Engineer: The site on this bacterial polymerase nucleotidyl transferase domain-containing protein mixes greasy helical side chains with acids, lysines and a histidine. How can a nanobody cover the hydrocarbon without stranding the polar groups?

The target sequence: MNREKLVSTIKEILQSAGVKKAYLFGSFARDEKKYHDIDIAIKPPKEFSLLDLAHLENVLEGKTKKKIDLGTIDSIHPLVKQYARKDFVALL

The starting nanobody: QVQLVESGGGLVQVGGSLRLSCVVSGSIAFIPNMGWYRQAPGKRREMVADIDILSIAKYAGSVKGRFTISRDNAKKTSYLQMNNVKPEDTGVYYCRLEARGVYWGQGTQVTVSS

The two are predicted to dock like this:
Amino acid sequence: MNREKLVSTIKEILQSAGVKKAYLFGSFARDEKKYHDIDIAIKPPKEFSLLDLAHLENVLEGKTKKKIDLGTIDSIHPLVKQYARKDFVALL
Amino acid sequence: QVQLVESGGGLVQVGGSLRLSCVVSGSIAFIPNMGWYRQAPGKRREMVADIDILSIAKYAGSVKGRFTISRDNAKKTSYLQMNNVKPEDTGVYYCRLEARGVYWGQGTQVTVSS
């Protein structure tokens, strides 16, 4: 699956789950040839639990066949957030 | 509480068409899979059609080319369009969805008559 199809698949799944704001970051967002996982930060929908987040991550991994690191924008540690913002690529 | 409400069942003539709907209500935001199963008297419940969150469908061989499943994520609804129905399509049709659990509707009767 090429990068464009990978990104569109991720977008579609996130939209179907009710996510309205999401960003890529890390090495995949920088379009590096080698990346360990795809880092995604979302603004979760209302009443979205940590169990829902874990389930969404598993679905993303199953459909993309890639390792996904899914987190919420608010859960990113401030020091990591400072560096991660340089990489942020809007998905939604 | 999550509720699945099937509608559209009933009597249909051989060769005819029928459209089933399943509306999901309640506190459930994320539904990776939706589908339809059916059960004829004396038989096991069998898969008819399944559609994933990307709208990719799978069908039982016996209905392929005649039935079409679709979903509307905004309405949390799945549809089963049944065309060119046959007597062997008679049975109770159950809506199924997979989320953080598996949920079933109570079923809707489809009866194919000649």

Analyst: All structures and binding changes here are computed, with no measurement to confirm them. Numbering runs sequentially along each chain, without an antibody scheme.

Initially, the binder's CDR1 lays Phe30 against target Ala17, His55, Leu56 and Val59, with Pro32 touching His55 and Val59. In CDR2, Ile53 meets target Ile13 and Ser16, Leu54 meets Glu12, Ile13 and Lys63, and binder Asp52 forms a salt bridge with that lysine. CDR3's Arg100 rests on target Leu51 and His55 and pairs with the target's own Asp52. This design is our first reference, and replacements always refer to the binder.

Engineer: What does D52F/L54F/A99V do?

Analyst: It is predicted to be strongly deleterious, and no reliable pose emerges. Binder Asp52 loses the charge that pairs with target Lys63, Leu54 becomes bulkier, and so does Ala99, which only grazes target His55. The missing salt bridge is a plausible cause, but the three changes cannot be separated.

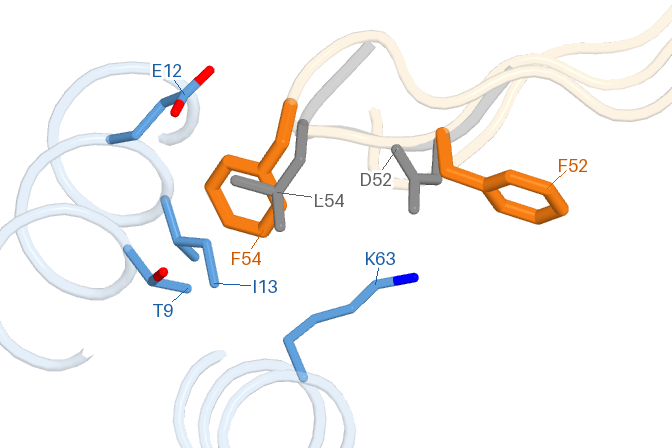
L54F and D52F laid onto the earlier pose near target Glu12, Ile13 and Lys63, with old side chains gray, new ones orange and target residues blue. Only one of the repeated predictions is pictured each time, with dashes for its possible hydrogen bonds; the text goes by what most predictions agree on, which may be fewer bonds.

Engineer: And A29Q/R100Y/V102E?

Analyst: This variant is a better predicted binder and becomes the reference. Ala29 hardly reached target Ala17, whereas Gln29 lies against Glu47, Phe48 and Asp52. The backbones of binder residues 29 and 30 now hydrogen-bond to that aspartate. Tyr100 gives up the arginine's salt bridge but still covers target Leu51 and His55. Position 102 makes no lasting contact either way, and Ile53 slips off target Ile13. The broader CDR1 contact may outweigh these losses, though no single replacement can take the credit.

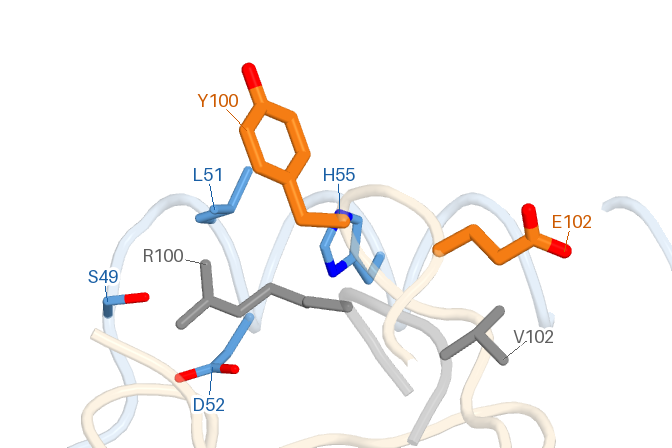
R100Y and V102E, with target Ser49, Leu51, Asp52 and His55.

Engineer: How does Q29N compare?

Analyst: It is predicted to impair binding. Asn29 keeps the contact with target Phe48 and the backbone bond to Asp52, and adds a hydrogen bond to Glu47's backbone. But it no longer packs against Glu47 or Asp52, suggesting that glutamine's extra methylene is worth more than the new bond.

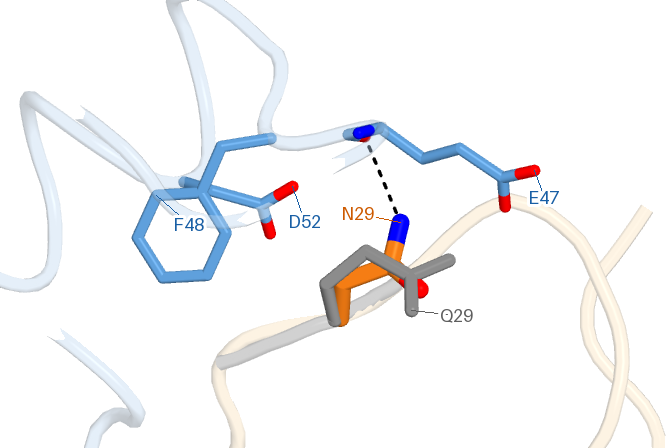
Q29N beside target Glu47, Phe48 and Asp52.

Engineer: What about F30L?

Analyst: By the model, it is much less likely to bind. Leu30 retains most of the ring's neighbours but loses target Val59, while binder Ile28 picks up His55. A flat ring probably fills this hydrophobic patch better, although the contacts alone hardly explain so large a drop.

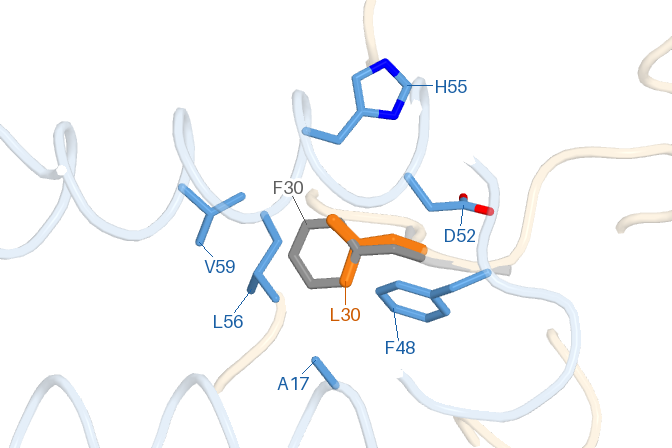
F30L among target Ala17, Phe48, His55, Leu56 and Val59.

Engineer: Where does Q29L/D52E land?

Analyst: It is far inferior by the score, with no trustworthy pose. Leucine removes the amide beside target Glu47 and Asp52, while glutamate keeps the charge facing Lys63 but extends it by one carbon. Either could be responsible.

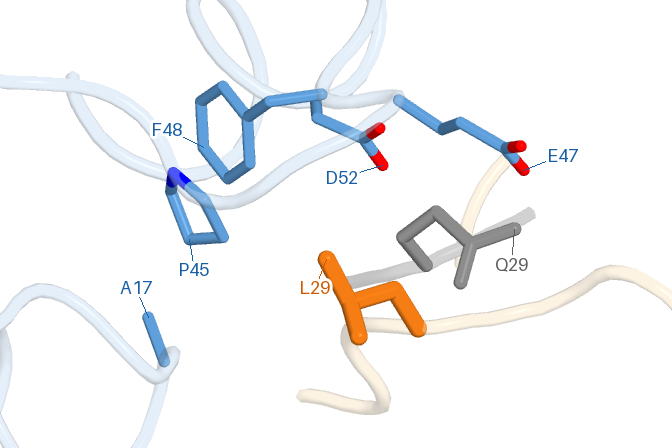
Q29L near target Glu47, Phe48 and Asp52.

Engineer: What happens with P32S/A99T?

Analyst: The pair is predicted to be beneficial, and both replacements enter the reference. Pro32 was touching target Val59; Ser32 instead sits against His55 and hydrogen-bonds to it. Position 99 goes from brushing that histidine to bonding with it through the backbone. An imidazole can both donate and accept hydrogen bonds, so polar partners plausibly suit it.

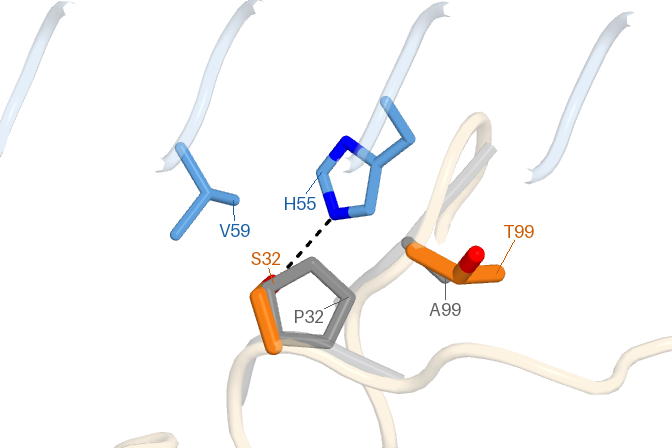
P32S and A99T with target His55 and Val59.

Engineer: And D52Q by itself?

Analyst: It is a much poorer predicted binder, and the model cannot place it with confidence. Glutamine is longer and neutral, so it cannot reproduce binder Asp52's salt bridge with target Lys63. This isolates the aspartate as important, probably for its charge and perhaps also its length.

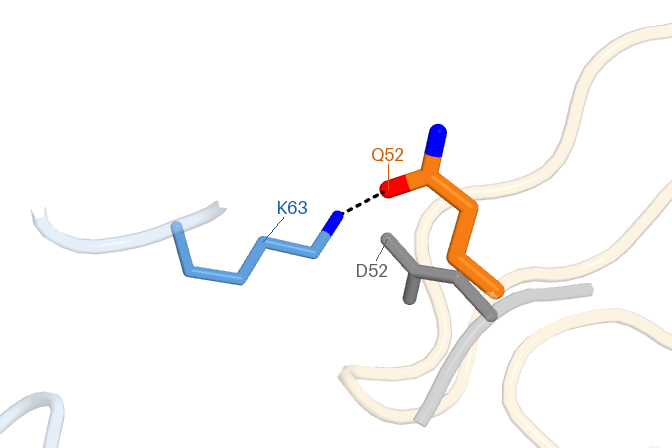
D52Q opposite target Lys63.

Engineer: How does Q29W/F30L fare?

Analyst: It is predicted to impair binding severely, leaving no dependable pose. A bulky indole replaces the glutamine along target Glu47, Phe48 and Asp52, and the neighbouring phenyl ring is gone. F30L was already costly alone, so tryptophan's share is unclear.

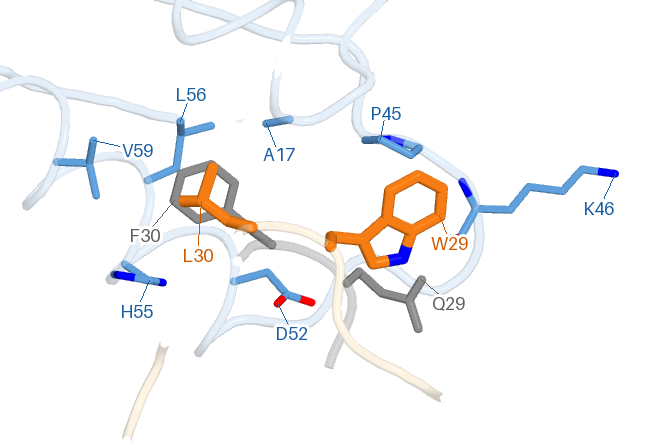
Q29W and F30L near target Lys46, Asp52, His55, Leu56 and Val59.

Engineer: What is the result for Q29K/L54R?

Analyst: The model rates it far less likely to bind and finds no convincing pose. Positive charges might seem to complement target Glu47 and Asp52 near position 29, and Glu12 near position 54. However, Leu54 also packs against target Ile13 and Lys63, where arginine could spoil a nonpolar contact and repel the lysine. Neither replacement is isolated.

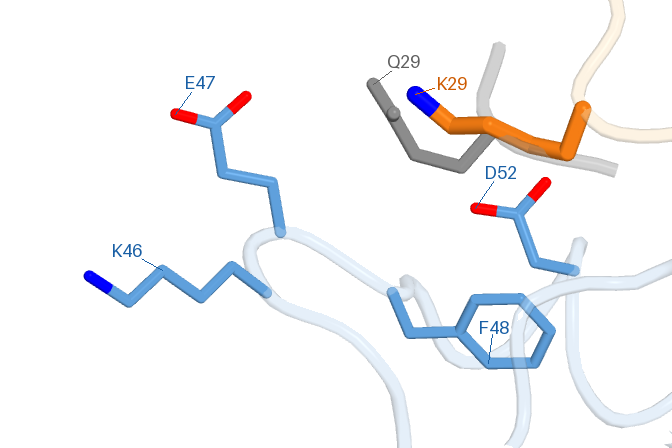
Q29K beside target Lys46, Glu47, Phe48 and Asp52.

Engineer: And S27I/T99S/Y100G?

Analyst: That combination is inferior by the score. Tyr100 covered target Leu51, Asp52 and His55, while glycine scarcely reaches His55. Ser99 still hydrogen-bonds to the histidine, but binder Ser32 loses hold of it. Ile27 drops the serine's faint contact with target Asp52. Removing the ring and loosening the grip on His55 are likely contributors.

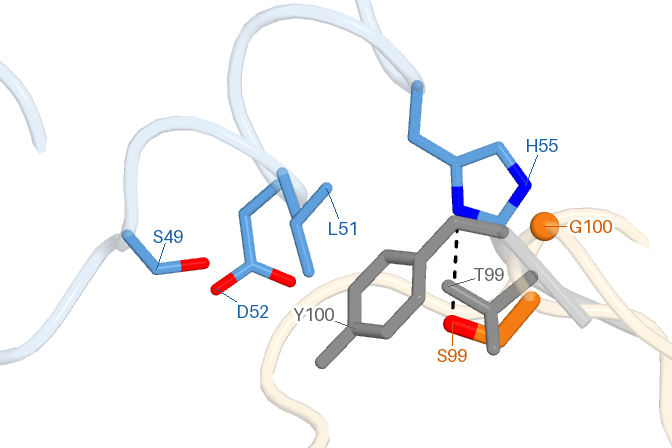
T99S and Y100G near target Leu51, Asp52 and His55.

Engineer: What does F30V give?

Analyst: A poorer predicted binder. Val30 keeps the backbone bond to target Asp52 but reaches neither Ala17 nor Val59. Binder Ile53 gains contact with Val59, while Gln29 leaves target Glu47 and binder Asn73 loses a hydrogen bond to Ser16's backbone. Valine seems too small to span the patch.

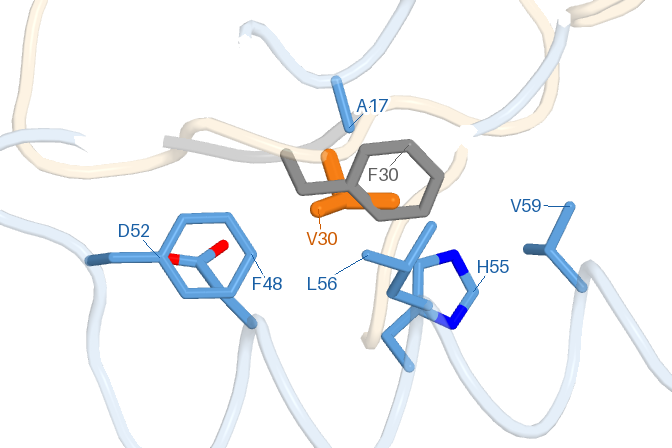
F30V among target Ala17, Phe48, His55, Leu56 and Val59.

Engineer: How about F30L/I53F/Y100W?

Analyst: It is predicted to be highly deleterious, with no credible pose. Besides repeating F30L, it enlarges Ile53, which packs on target Ile13 and Ser16 and bonds to Ser16 through its backbone. It also enlarges the ring over target Leu51. Crowding is possible, but the leucine could account for much of the loss.

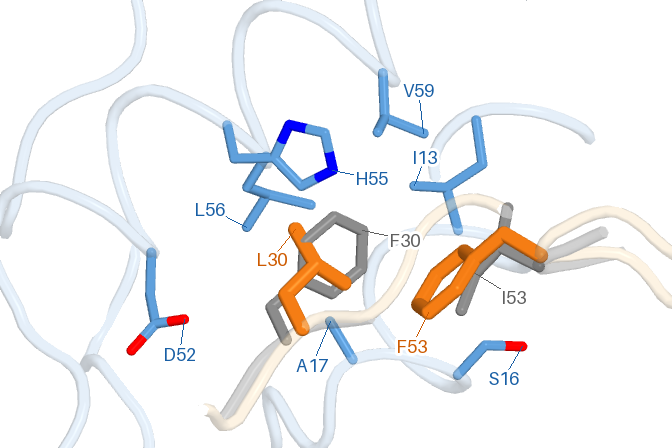
F30L and I53F with target Ile13, Ser16, Ala17, Leu56 and Val59.

Engineer: What comes of I28T/F30Y/Y100H?

Analyst: It is less likely to bind, by the model, despite new hydrogen bonds. Binder Tyr30 and Glu98 bond to target His55, and His100 to Asp52. Binder Ser27 reaches Glu47, while Thr28 makes no stable contact. Meanwhile, Tyr30 loses target Val59, Gln29 leaves Glu47 and Phe48, and both lose their backbone bonds to Asp52. The new bonds apparently fail to repay the disturbance to CDR1.

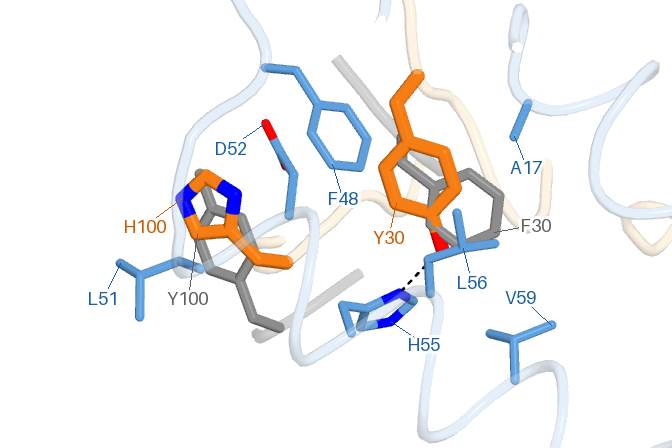
F30Y and Y100H near target Leu51, Asp52, His55 and Val59.

Engineer: And F30W?

Analyst: It is far inferior by the score. Trp30 keeps target Val59, reaches Ile13 and hydrogen-bonds to Ser16. Yet the backbone bonds from binder residues 29 and 30 to target Asp52 disappear, as do Ile53's bond to Ser16 and Leu54's contact with Ile13. The larger ring seems to gain its contacts by displacing its neighbours.

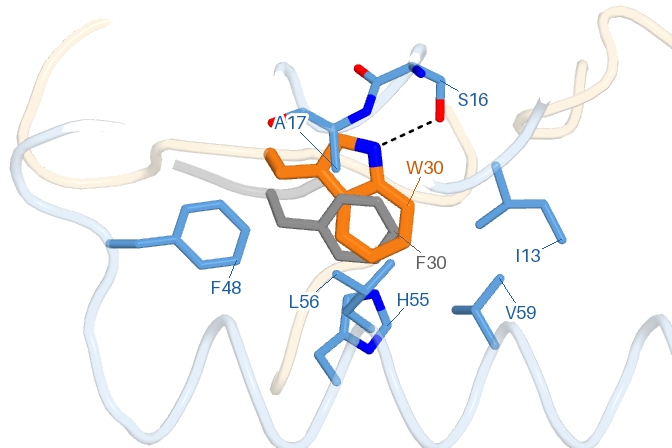
F30W among target Ile13, Ser16, Ala17, Phe48 and Val59.

Engineer: How does I53K/E98D/Y100W compare?

Analyst: It is a far poorer predicted binder, without a reliable pose. Lysine brings charge to the contact with target Ile13, aspartate shortens a residue that just skims His55, and tryptophan adds bulk over Leu51. Both variants carrying Y100W fare badly, but both also alter Ile53, so the cause stays open.

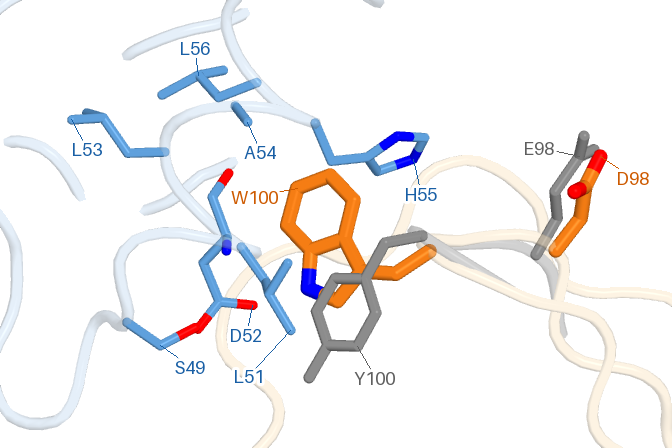
E98D and Y100W laid onto the earlier pose near target Leu51, Asp52 and His55.

Engineer: What does I28K do?

Analyst: It is predicted to impair binding sharply. Ile28 only brushed target Asp52, and Lys28 only brushes Lys46 and Glu47. Its neighbour Gln29, though, loses the packing on target Glu47 and the backbone bond to Asp52. Isoleucine may therefore help shape CDR1 while contributing little direct contact.

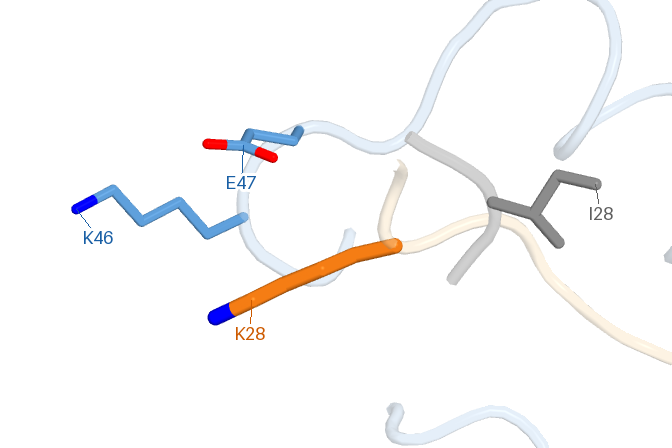
I28K near target Lys46 and Glu47, with the old binder laid onto the new pose.

Engineer: And T99A?

Analyst: Restoring alanine is predicted to improve binding, and this becomes the reference. The hydrogen bond to target His55 survives because it uses the binder's backbone. The contacts do not show why alanine is preferred. Since the design now differs from the A29Q/R100Y/V102E reference only by P32S, the serine can be credited with a predicted gain.

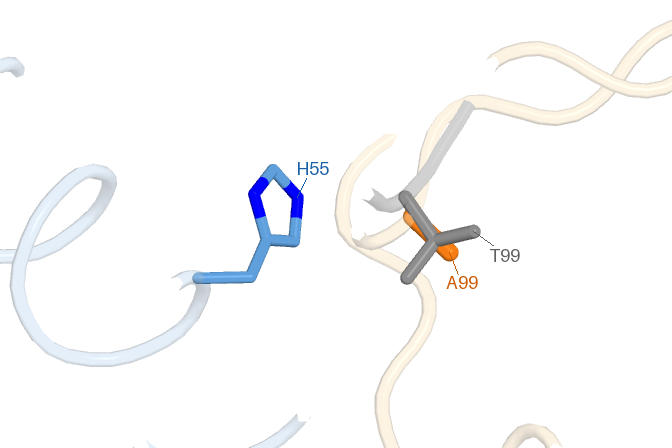
T99A beside target His55.

Engineer: What about F30S?

Analyst: It is predicted to be strongly deleterious, and no pose is well supported. A small hydroxyl side chain cannot cover target Ala17, Phe48, His55, Leu56 and Val59 as the ring does, which probably leaves the patch unfilled.

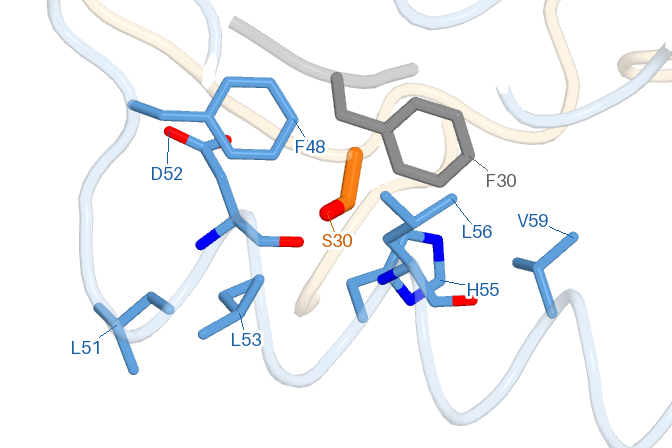
F30S laid onto the earlier pose near target Phe48, His55, Leu56 and Val59.

Engineer: Which design is best overall?

Analyst: The one carrying A29Q/P32S/R100Y/V102E. It is a far better predicted binder than the start, and its interface is modelled with confidence.

Its sequence: QVQLVESGGGLVQVGGSLRLSCVVSGSIQFISNMGWYRQAPGKRREMVADIDILSIAKYAGSVKGRFTISRDNAKKTSYLQMNNVKPEDTGVYYCRLEAYGEYWGQGTQVTVSS

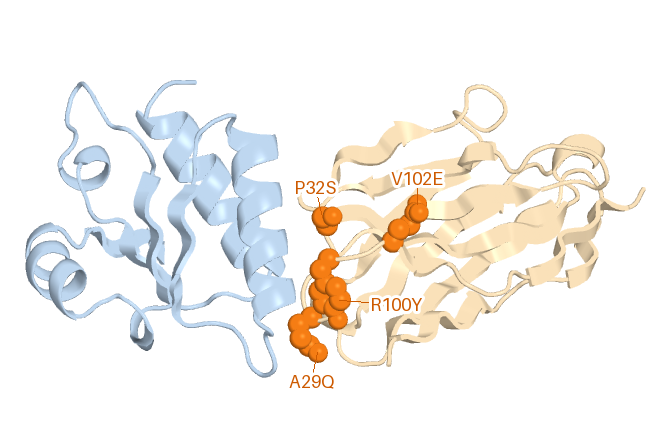
The whole final complex, with the target pale blue, the binder pale orange and side chains that differ from the start as orange spheres.

Engineer: So what does this target want from a binder?

Analyst: The predictions favor phenylalanine at binder position 30, spanning the patch from target Phe48 to Val59; smaller side chains and tryptophan all do worse. Beside it, they favor Gln29 along target Glu47 and Phe48, with Ile28 retained and the CDR1 backbone bonded to target Asp52. Target His55 is best served by small residues, Ser32 and Ala99, offering hydrogen bonds. In CDR2, binder Asp52 should stay paired with target Lys63.

Nonpolar Ile53 and Leu54 against target Ile13, and Tyr100 over Leu51, also belong to the favored interface, although they change only in combinations. Glu102 has no demonstrated role. The predictions argue against neutralizing binder Asp52, placing lysine at position 28, or adding bulk and hydrogen bonds that pull CDR1 away from the target's aspartate.